# Fitting a helical minibinder to a DUF4252 domain

How does a small protein cover a broad, greasy surface while satisfying the polar groups around its edge? That is the problem posed by this bacterial DUF4252 domain-containing protein, where strands, helices and loops form a largely hydrophobic site. The binder has 72 residues and meets it with two helices joined by a loop. All structures and changes in binding here come from computation, not measurement.

Target: MKKLIATSLFLLATVSGFSQSVFDKYENKNSVSAMVINKSMFSLLAKFDVVAEDQETSDFIDIATSIQSLKVFTTTDKEVAQDMSNDVSQYLKSTKLTELMRFTDQKSQVKFYVREGRDDSHVKELLMFVSGISQFENLDINGRKIETVLLSLTGDIDLNKINALITKMNLPQELNKVNQKSKA

Starting binder: QQQQSVKEQLKDLYNRAEEQYEKFKKGGVNSPVEQAIFLVYAFVYFLVKKGLEKLEEEEEEEEEEEEEEEEE

This is the structural model for those sequences.
């Protein structure tokens, strides 16, 4: 009896405490470009019967099936970028996200935050916040410079498989040079 | 109802991700900050591209099966 009551109370506390409602306002804001891929879309994509005869394909499928939501917010508006920065700071204060790493290059920064998952290699949440990037010419929307990028990724995410995919995706630069000569 | 289909949602995401992915491929990726952003767009691009290809293959298979069943 008391074990069931304690379990129910624990579940209620966890559900009520971890909404990402802070960022919901950016999904439909005119000055924000939002790309939202929810769990039902990931479930559809993950049901494709792809023969995983190589590790890259297997890792891609495993990551796709482990994602609950992926949201990418970009803005070209400096005031909105500051609002996002403030919201991230507030979100960090109210959650168990810890800084995983950061890259700083002159004016630009990328900060990665994670919330630990079921073991040392898995996370329930990955947040990437990028700022100070308006000097990059390749980062624009309709000719307007992107001021910031915010990535929110939730699920049961294996950091080792993400690292493997990052290494493989860096190959597109090398493959792009080869592909321009050999691709039909 | 006026709900956007899954395929239409994937096409929208594909076009938006492809645009940024192609800009990076043409302009290059020269810093760790640019690499991080590029990888996000590349992941979305390839995910949605694979999904669209598979959906179109399944639609073609279903159309072929329906035509065969309608034959007398």
């Amino acid at each position: 009896m008391k074990k069931l009551i304690a379990t129910s109370l624990f579940l209620l506390a966890t559900v009520s405490g971890f909404s990402q409602s802070v960022f919901d306002k950016y999904e439909n804001k005119n000055s924000v470009s939002a790309m939202v891929i929810n769990k039902s879309m990931f479930s559809l994509l993950a049901k494709f019967d792809v023969v995983a005869e190589d590790q890259e394909t297997s890792d891609f499928i495993d990551i796709a099936t482990s994602i609950q939501s992926l949201k990418v917010f970009t803005t070209t508006d400096k005031e909105v970028a500051q609002d996002m920065s403030n919201d991230v700071s507030q979100y960090l204060k109210s959650t168990k996200l810890t800084e995983l790493m950061r890259f700083t290059d002159q004016k630009s920064q990328v900060k990665f935050y994670v919330r630990e998952g079921r073991d040392d290699s898995h996370v329930k949440e990955l947040l990437m916040f990028v700022s100070g990037i308006s000097q990059f010419e390749n980062l624009d929307i309709n000719g307007r410079k992107i001021e910031t990028v915010l990535l929110s990724l939730t699920g049961d995410i294996d950091l080792n498989k993400i690292n493997a995919l990052i290494t493989k995706m860096n190959l597109p630069q090398e493959l792009n040079k080869v592909n321009q000569k050999s691709k039909a | 109802q006026q709900q956007q289909s899954v395929k239409e949602q994937l096409k929208d995401l594909y076009n938006r991700a492809e645009e940024q992915y192609e800009k990076f491929k043409k302009g290059g990726v020269n810093s760790p900050v640019e690499q991080a952003i590029f990888l996000v767009y590349a992941f979305v691009y390839f995910l949605v591209k694979k999904g669209l290809e598979k959906l179109e293959e399944e639609e073609e298979e279903e159309e072929e099966e329906e035509e065969e069943e309608e034959e007398e």

Every substitution is in the binder, and each variant is compared with the current lead, initially the starting design.

## 1. G27->K and Y41->F

What happens to affinity when G27->K and Y41->F are introduced?

Prediction: Affinity holds about steady, and neither is kept. At the end of helix 1, lysine rests against target N138, which glycine only grazes, but binder G28 loses its backbone hydrogen bond to that residue. In helix 2, phenylalanine keeps tyrosine's contact with target M35 and adds T74.

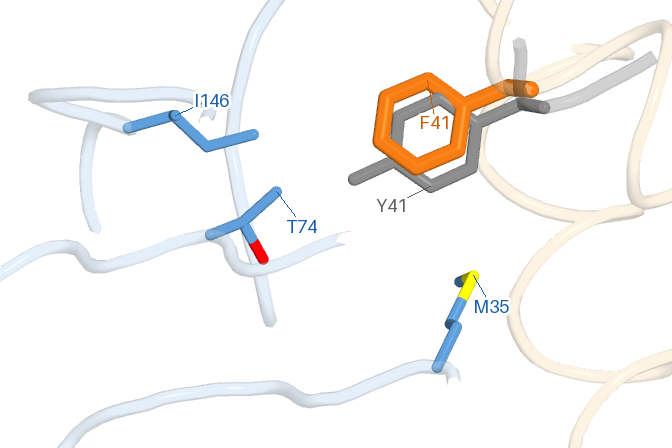
Y41->F near target M35, T74 and I146, with the old side chain gray, the new one orange and target residues blue. In every panel, a dashed line is a polar contact in that particular model; the discussion ignores those that don't recur across predictions.

## 2. F38->D and E58->F

How should the variant with F38->D and E58->F rank against the current lead?

Prediction: Below it, so both are dropped. Position 58 of helix 2 touches target F48 before and after, while 38 has no steady target contact either way. Despite some gains elsewhere, hydrogen bonds to target N138 and D140 disappear. Aspartate, a poor helix former, may unsettle the binder, but its effect is not isolated.

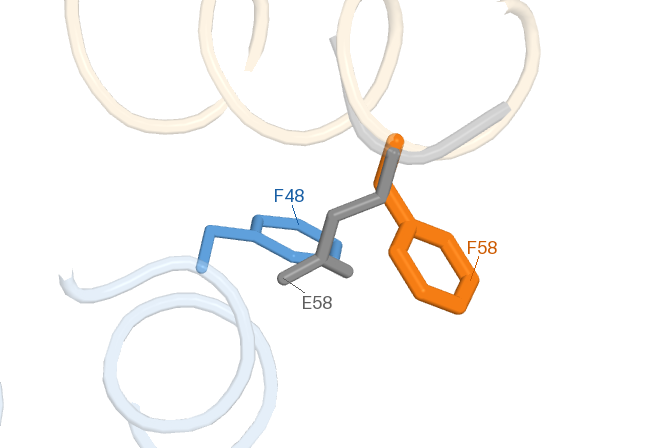
E58->F beside target F48, with the old binder laid onto the new pose.

## 3. E34->L and G51->L

Do E34->L and G51->L strengthen, weaken or preserve binding?

Prediction: They strengthen it, and this variant becomes the current lead. Early in helix 2, L34 keeps glutamate's contact with target F136 and also reaches L139. Farther along, glycine hardly meets target L45, whereas L51 nestles against L44, L45 and F48. Both substitutions put hydrocarbon against hydrophobic residues, a plausible source of their shared gain.

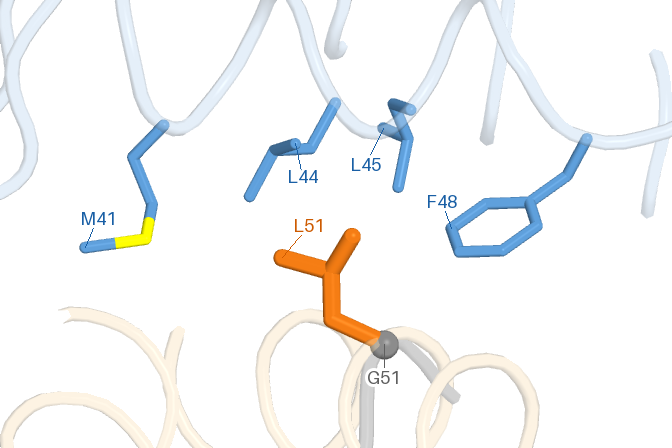
G51->L among target M41, L44, L45 and F48.

## 4. V33->T and V40->T

Would I regret ordering V33->T with V40->T, as far as binding goes?

Prediction: Not really; binding is about unchanged, and the current lead stays. Each swaps a methyl for a hydroxyl in helix 2. T33 hydrogen-bonds to target S108 and touches F136, giving up F103 and Q109. T40 retains target V72 and L151 but loses M128 and finds no polar partner. A gain at one position may offset a cost at the other.

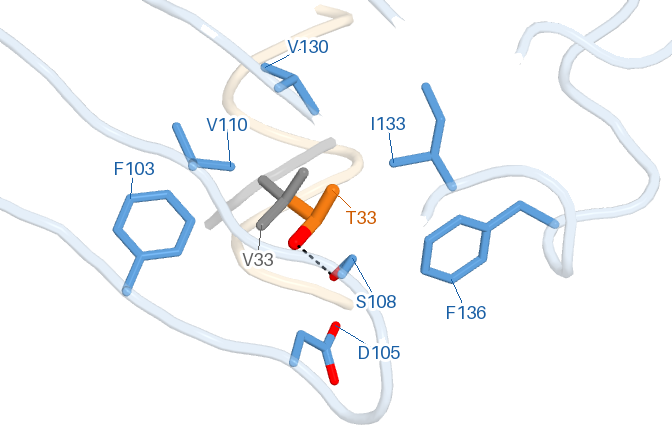
V33->T near target F103, D105, S108, V110 and F136.

## 5. K23->R, V40->A, V48->H and E58->M

How does affinity respond to K23->R, V40->A, V48->H and E58->M?

Prediction: It falls sharply, and all are discarded. The complex cannot be modelled reliably, so only the old contacts offer clues. In helix 1, K23 forms a salt bridge with target D140. In helix 2, V40 sits against target V72, M128 and L151, while V48 and E58 scarcely touch the target. Alanine could leave a cavity at 40, though no single cause is established.

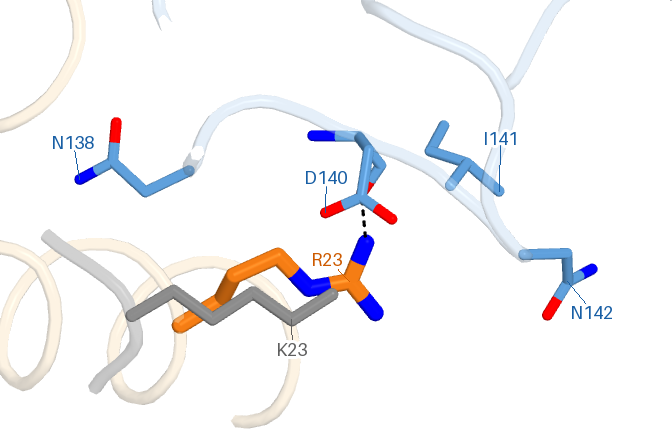
K23->R near target N138, D140, I141 and N142.

## 6. V33->W, L39->F, V44->A and L51->R

Where does the variant with V33->W, L39->F, V44->A and L51->R rank?

Prediction: Far below the current lead; none is kept. These helix 2 substitutions yield no trustworthy binding arrangement. In the current lead, V33 lies against target F103, S108, Q109 and V110, L39 meets I166, and V44 makes only glancing contacts. Tryptophan may crowd position 33, and arginine brings charge to where L51 meets target L44, L45 and F48.

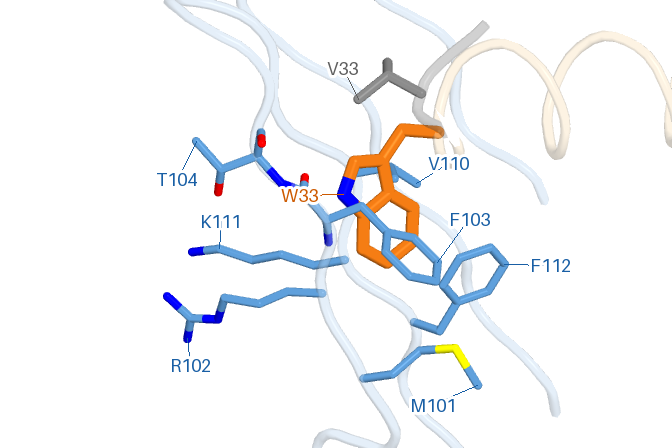
V33->W near target F103, V110 and F112, with the variant laid onto the earlier design's pose.

## 7. F24->I, V33->T, A36->V and E58->L

What is the best estimate for binding with F24->I, V33->T, A36->V and E58->L?

Prediction: It strengthens, and all four carry forward in the new lead. In helix 1, I24 keeps the contact with target L139, and its backbone hydrogen-bonds to N138. In helix 2, T33 hydrogen-bonds to target D105 and S108, polar partners that valine's side chain cannot satisfy.

V36 trades alanine's contact with target V110 for F103 and M128 while keeping F112. L58 settles against target F48, which glutamate merely brushes. Closer packing and satisfied polar groups probably both help, but the credit belongs to the set.

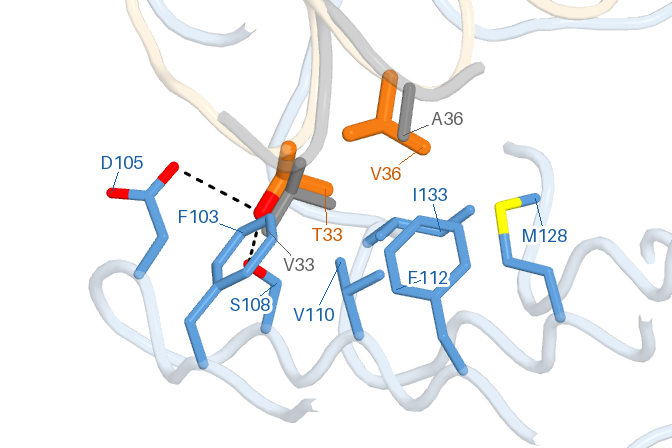
V33->T and A36->V near target F103, D105, S108, V110, F112 and M128.

## 8. I24->V, V29->D, L34->W and F46->I

Is a variant with I24->V, V29->D, L34->W and F46->I an order I would regret?

Prediction: Probably; binding gets much worse, and it is set aside. The shorter V24 nearly loses target L139 and no longer hydrogen-bonds to N138. In the binder's loop, D29 brings charge against target F136, where valine has no lasting contact. W34 adds target N138 to leucine's contacts, and I46 still meets M169. Binder G28 also loses its bond to N138, suggesting a disturbed fit along this target loop.

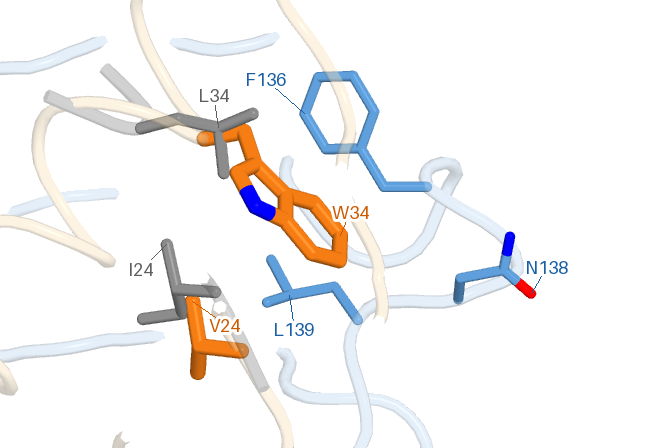
L34->W and I24->V beside target F136, N138 and L139.

## 9. R16->W and V29->W

What do R16->W and V29->W do to affinity?

Prediction: Affinity drops steeply, and neither is retained. No dependable model of the complex emerges. R16, in helix 1, hydrogen-bonds to target S33 and the backbone of A34 while lying against M35; tryptophan is unlikely to reproduce that network. V29 has no steady target contact, but added bulk in the loop could also contribute.

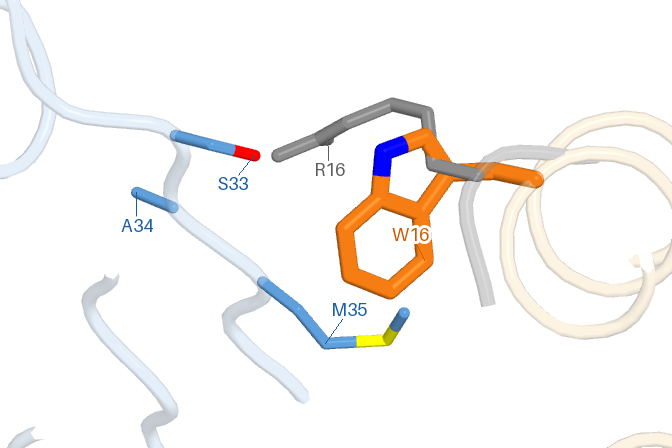
R16->W beside target S33, A34 and M35.

## 10. F46->E and K54->I

How does the variant with F46->E and K54->I rank against the current lead?

Prediction: About level, so the current lead stands. In helix 2, glutamate still touches target M169, as phenylalanine does. I54 extends lysine's contact with target F48 to L45 and F60, while binder F43 loses target I67. The extra packing may be offset by the lost ring, though the contacts cannot settle that.

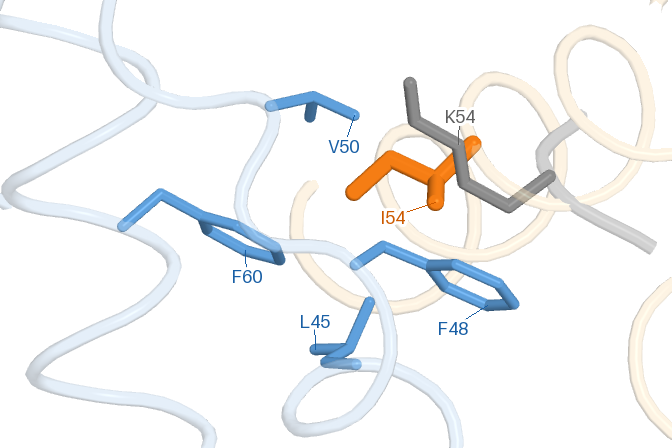
K54->I near target L45, F48, V50 and F60.

## 11. Q9->E and Y41->F

Should Q9->E with Y41->F strengthen, weaken or preserve binding?

Prediction: They roughly preserve it and are not adopted. Position 9, in helix 1, still lies against target M41, and its new charge forms no salt bridge with the target. Binder F41 keeps target M35, again suggesting that the tyrosine hydroxyl is dispensable.

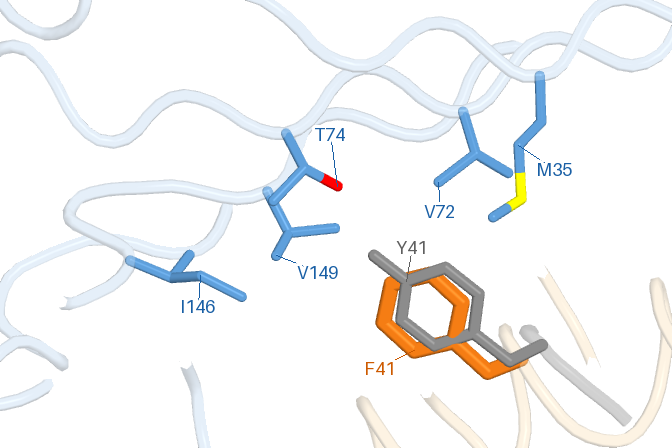
Y41->F near target M35, V72, T74, I146 and V149.

## 12. Y14->K and L47->I

Would ordering Y14->K with L47->I be a cause for regret?

Prediction: Not really; binding stays much the same, and the current lead remains. Position 14, in helix 1, makes no consistent target contact with either residue. In helix 2, I47 meets target I37, F42 and F60 just as leucine does, so this pocket appears to accept either branching pattern.

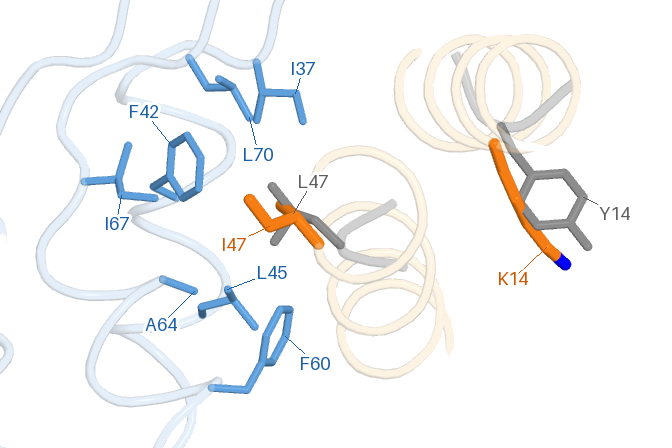
L47->I, made together with Y14->K, near target I37, F42, L45 and F60.

## 13. L10->V and V29->L

What happens to affinity with L10->V and V29->L?

Prediction: It holds about steady, and both are left behind. In helix 1, V10 rests on target M41, which leucine only skims in the current lead. Loop position 29 still lacks a stable target contact. Small gains elsewhere accompany losses at target I37 and N138.

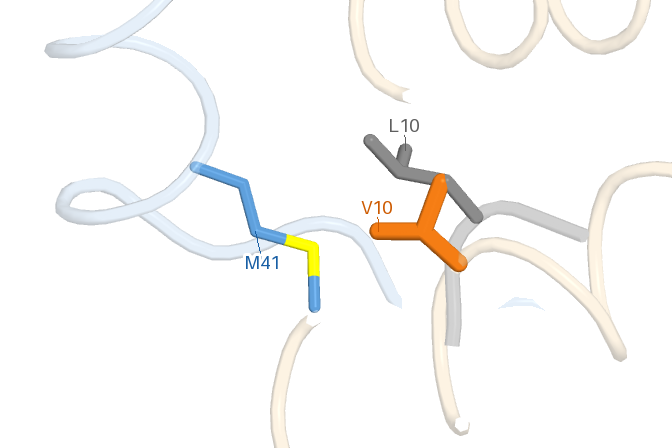
L10->V beside target M41.

## 14. K23->N, T33->H, V40->W and L47->Y

Where should the variant with K23->N, T33->H, V40->W and L47->Y be placed?

Prediction: Far below the current lead, and it is discarded. Its position on the target cannot be modelled with confidence. Asparagine lacks the charge for K23's salt bridge to target D140, and histidine may not fit where T33 bonds to target D105 and S108. Larger rings could also overfill the hydrophobic pockets holding V40 and L47. Any of these might contribute.

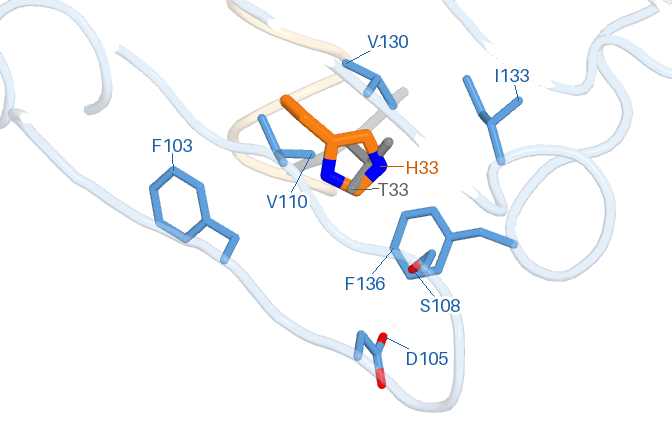
T33->H near target F103, D105, S108, V110 and F136.

## 15. Y41->F and A42->K

What is the best estimate for binding with Y41->F and A42->K?

Prediction: It is roughly preserved, and neither is kept. Binder F41 holds on to target M35 and adds T74. Next along helix 2, lysine's long side chain reaches target M169, which alanine hardly touches. The added contacts bring no clear predicted benefit.

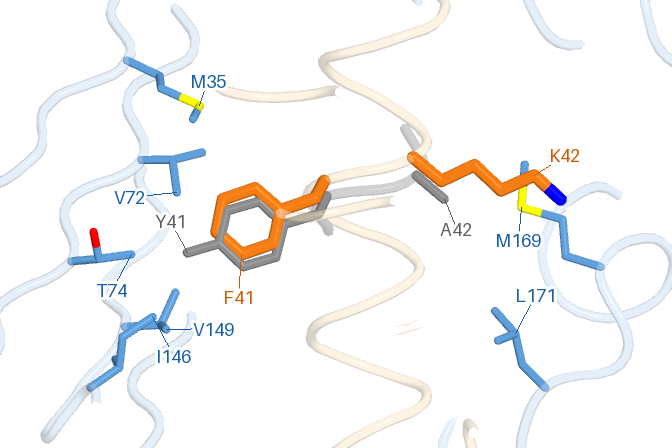
Y41->F and A42->K near target M35, T74, M169 and L171.

## What does this target want from a binder?

The best design is variant 7, which is predicted to bind better than the start and has a confidently modelled interface. It carries F24->I, V33->T, E34->L, A36->V, G51->L and E58->L.

Final binder: QQQQSVKEQLKDLYNRAEEQYEKIKKGGVNSPTLQVIFLVYAFVYFLVKKLLEKLEELEEEEEEEEEEEEEE

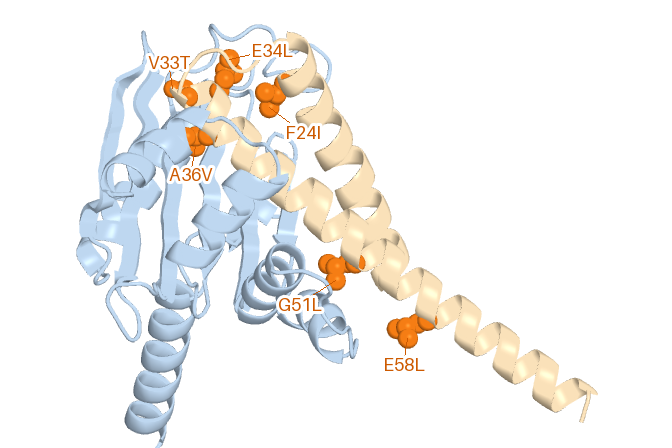
The final complex, with the target pale blue, the binder pale orange and side chains that differ from the start as orange spheres.

The predictions favor a hydrophobic face along binder helix 2. V36, I37 and V40 cover the target's strands, while F43 and leucine or isoleucine at 47 fill neighboring pockets. Leucines at 51 and 58 meet target L45 and F48, and binder I24 and L34 cover target L139.

Around that face, the favored design matches polar groups to specific partners: binder R16 with target S33 and A34, Q20 and K23 with target D140, and T33 with target D105 and S108. Binder position 41 appears to accept either tyrosine or phenylalanine.

The predictions argue against combinations that remove the charge at binder 16 or 23, put large rings at 33 or 40, shrink 40 to alanine, or place arginine at 51. Because substitutions always come in groups here, these cautions about individual positions remain inferences.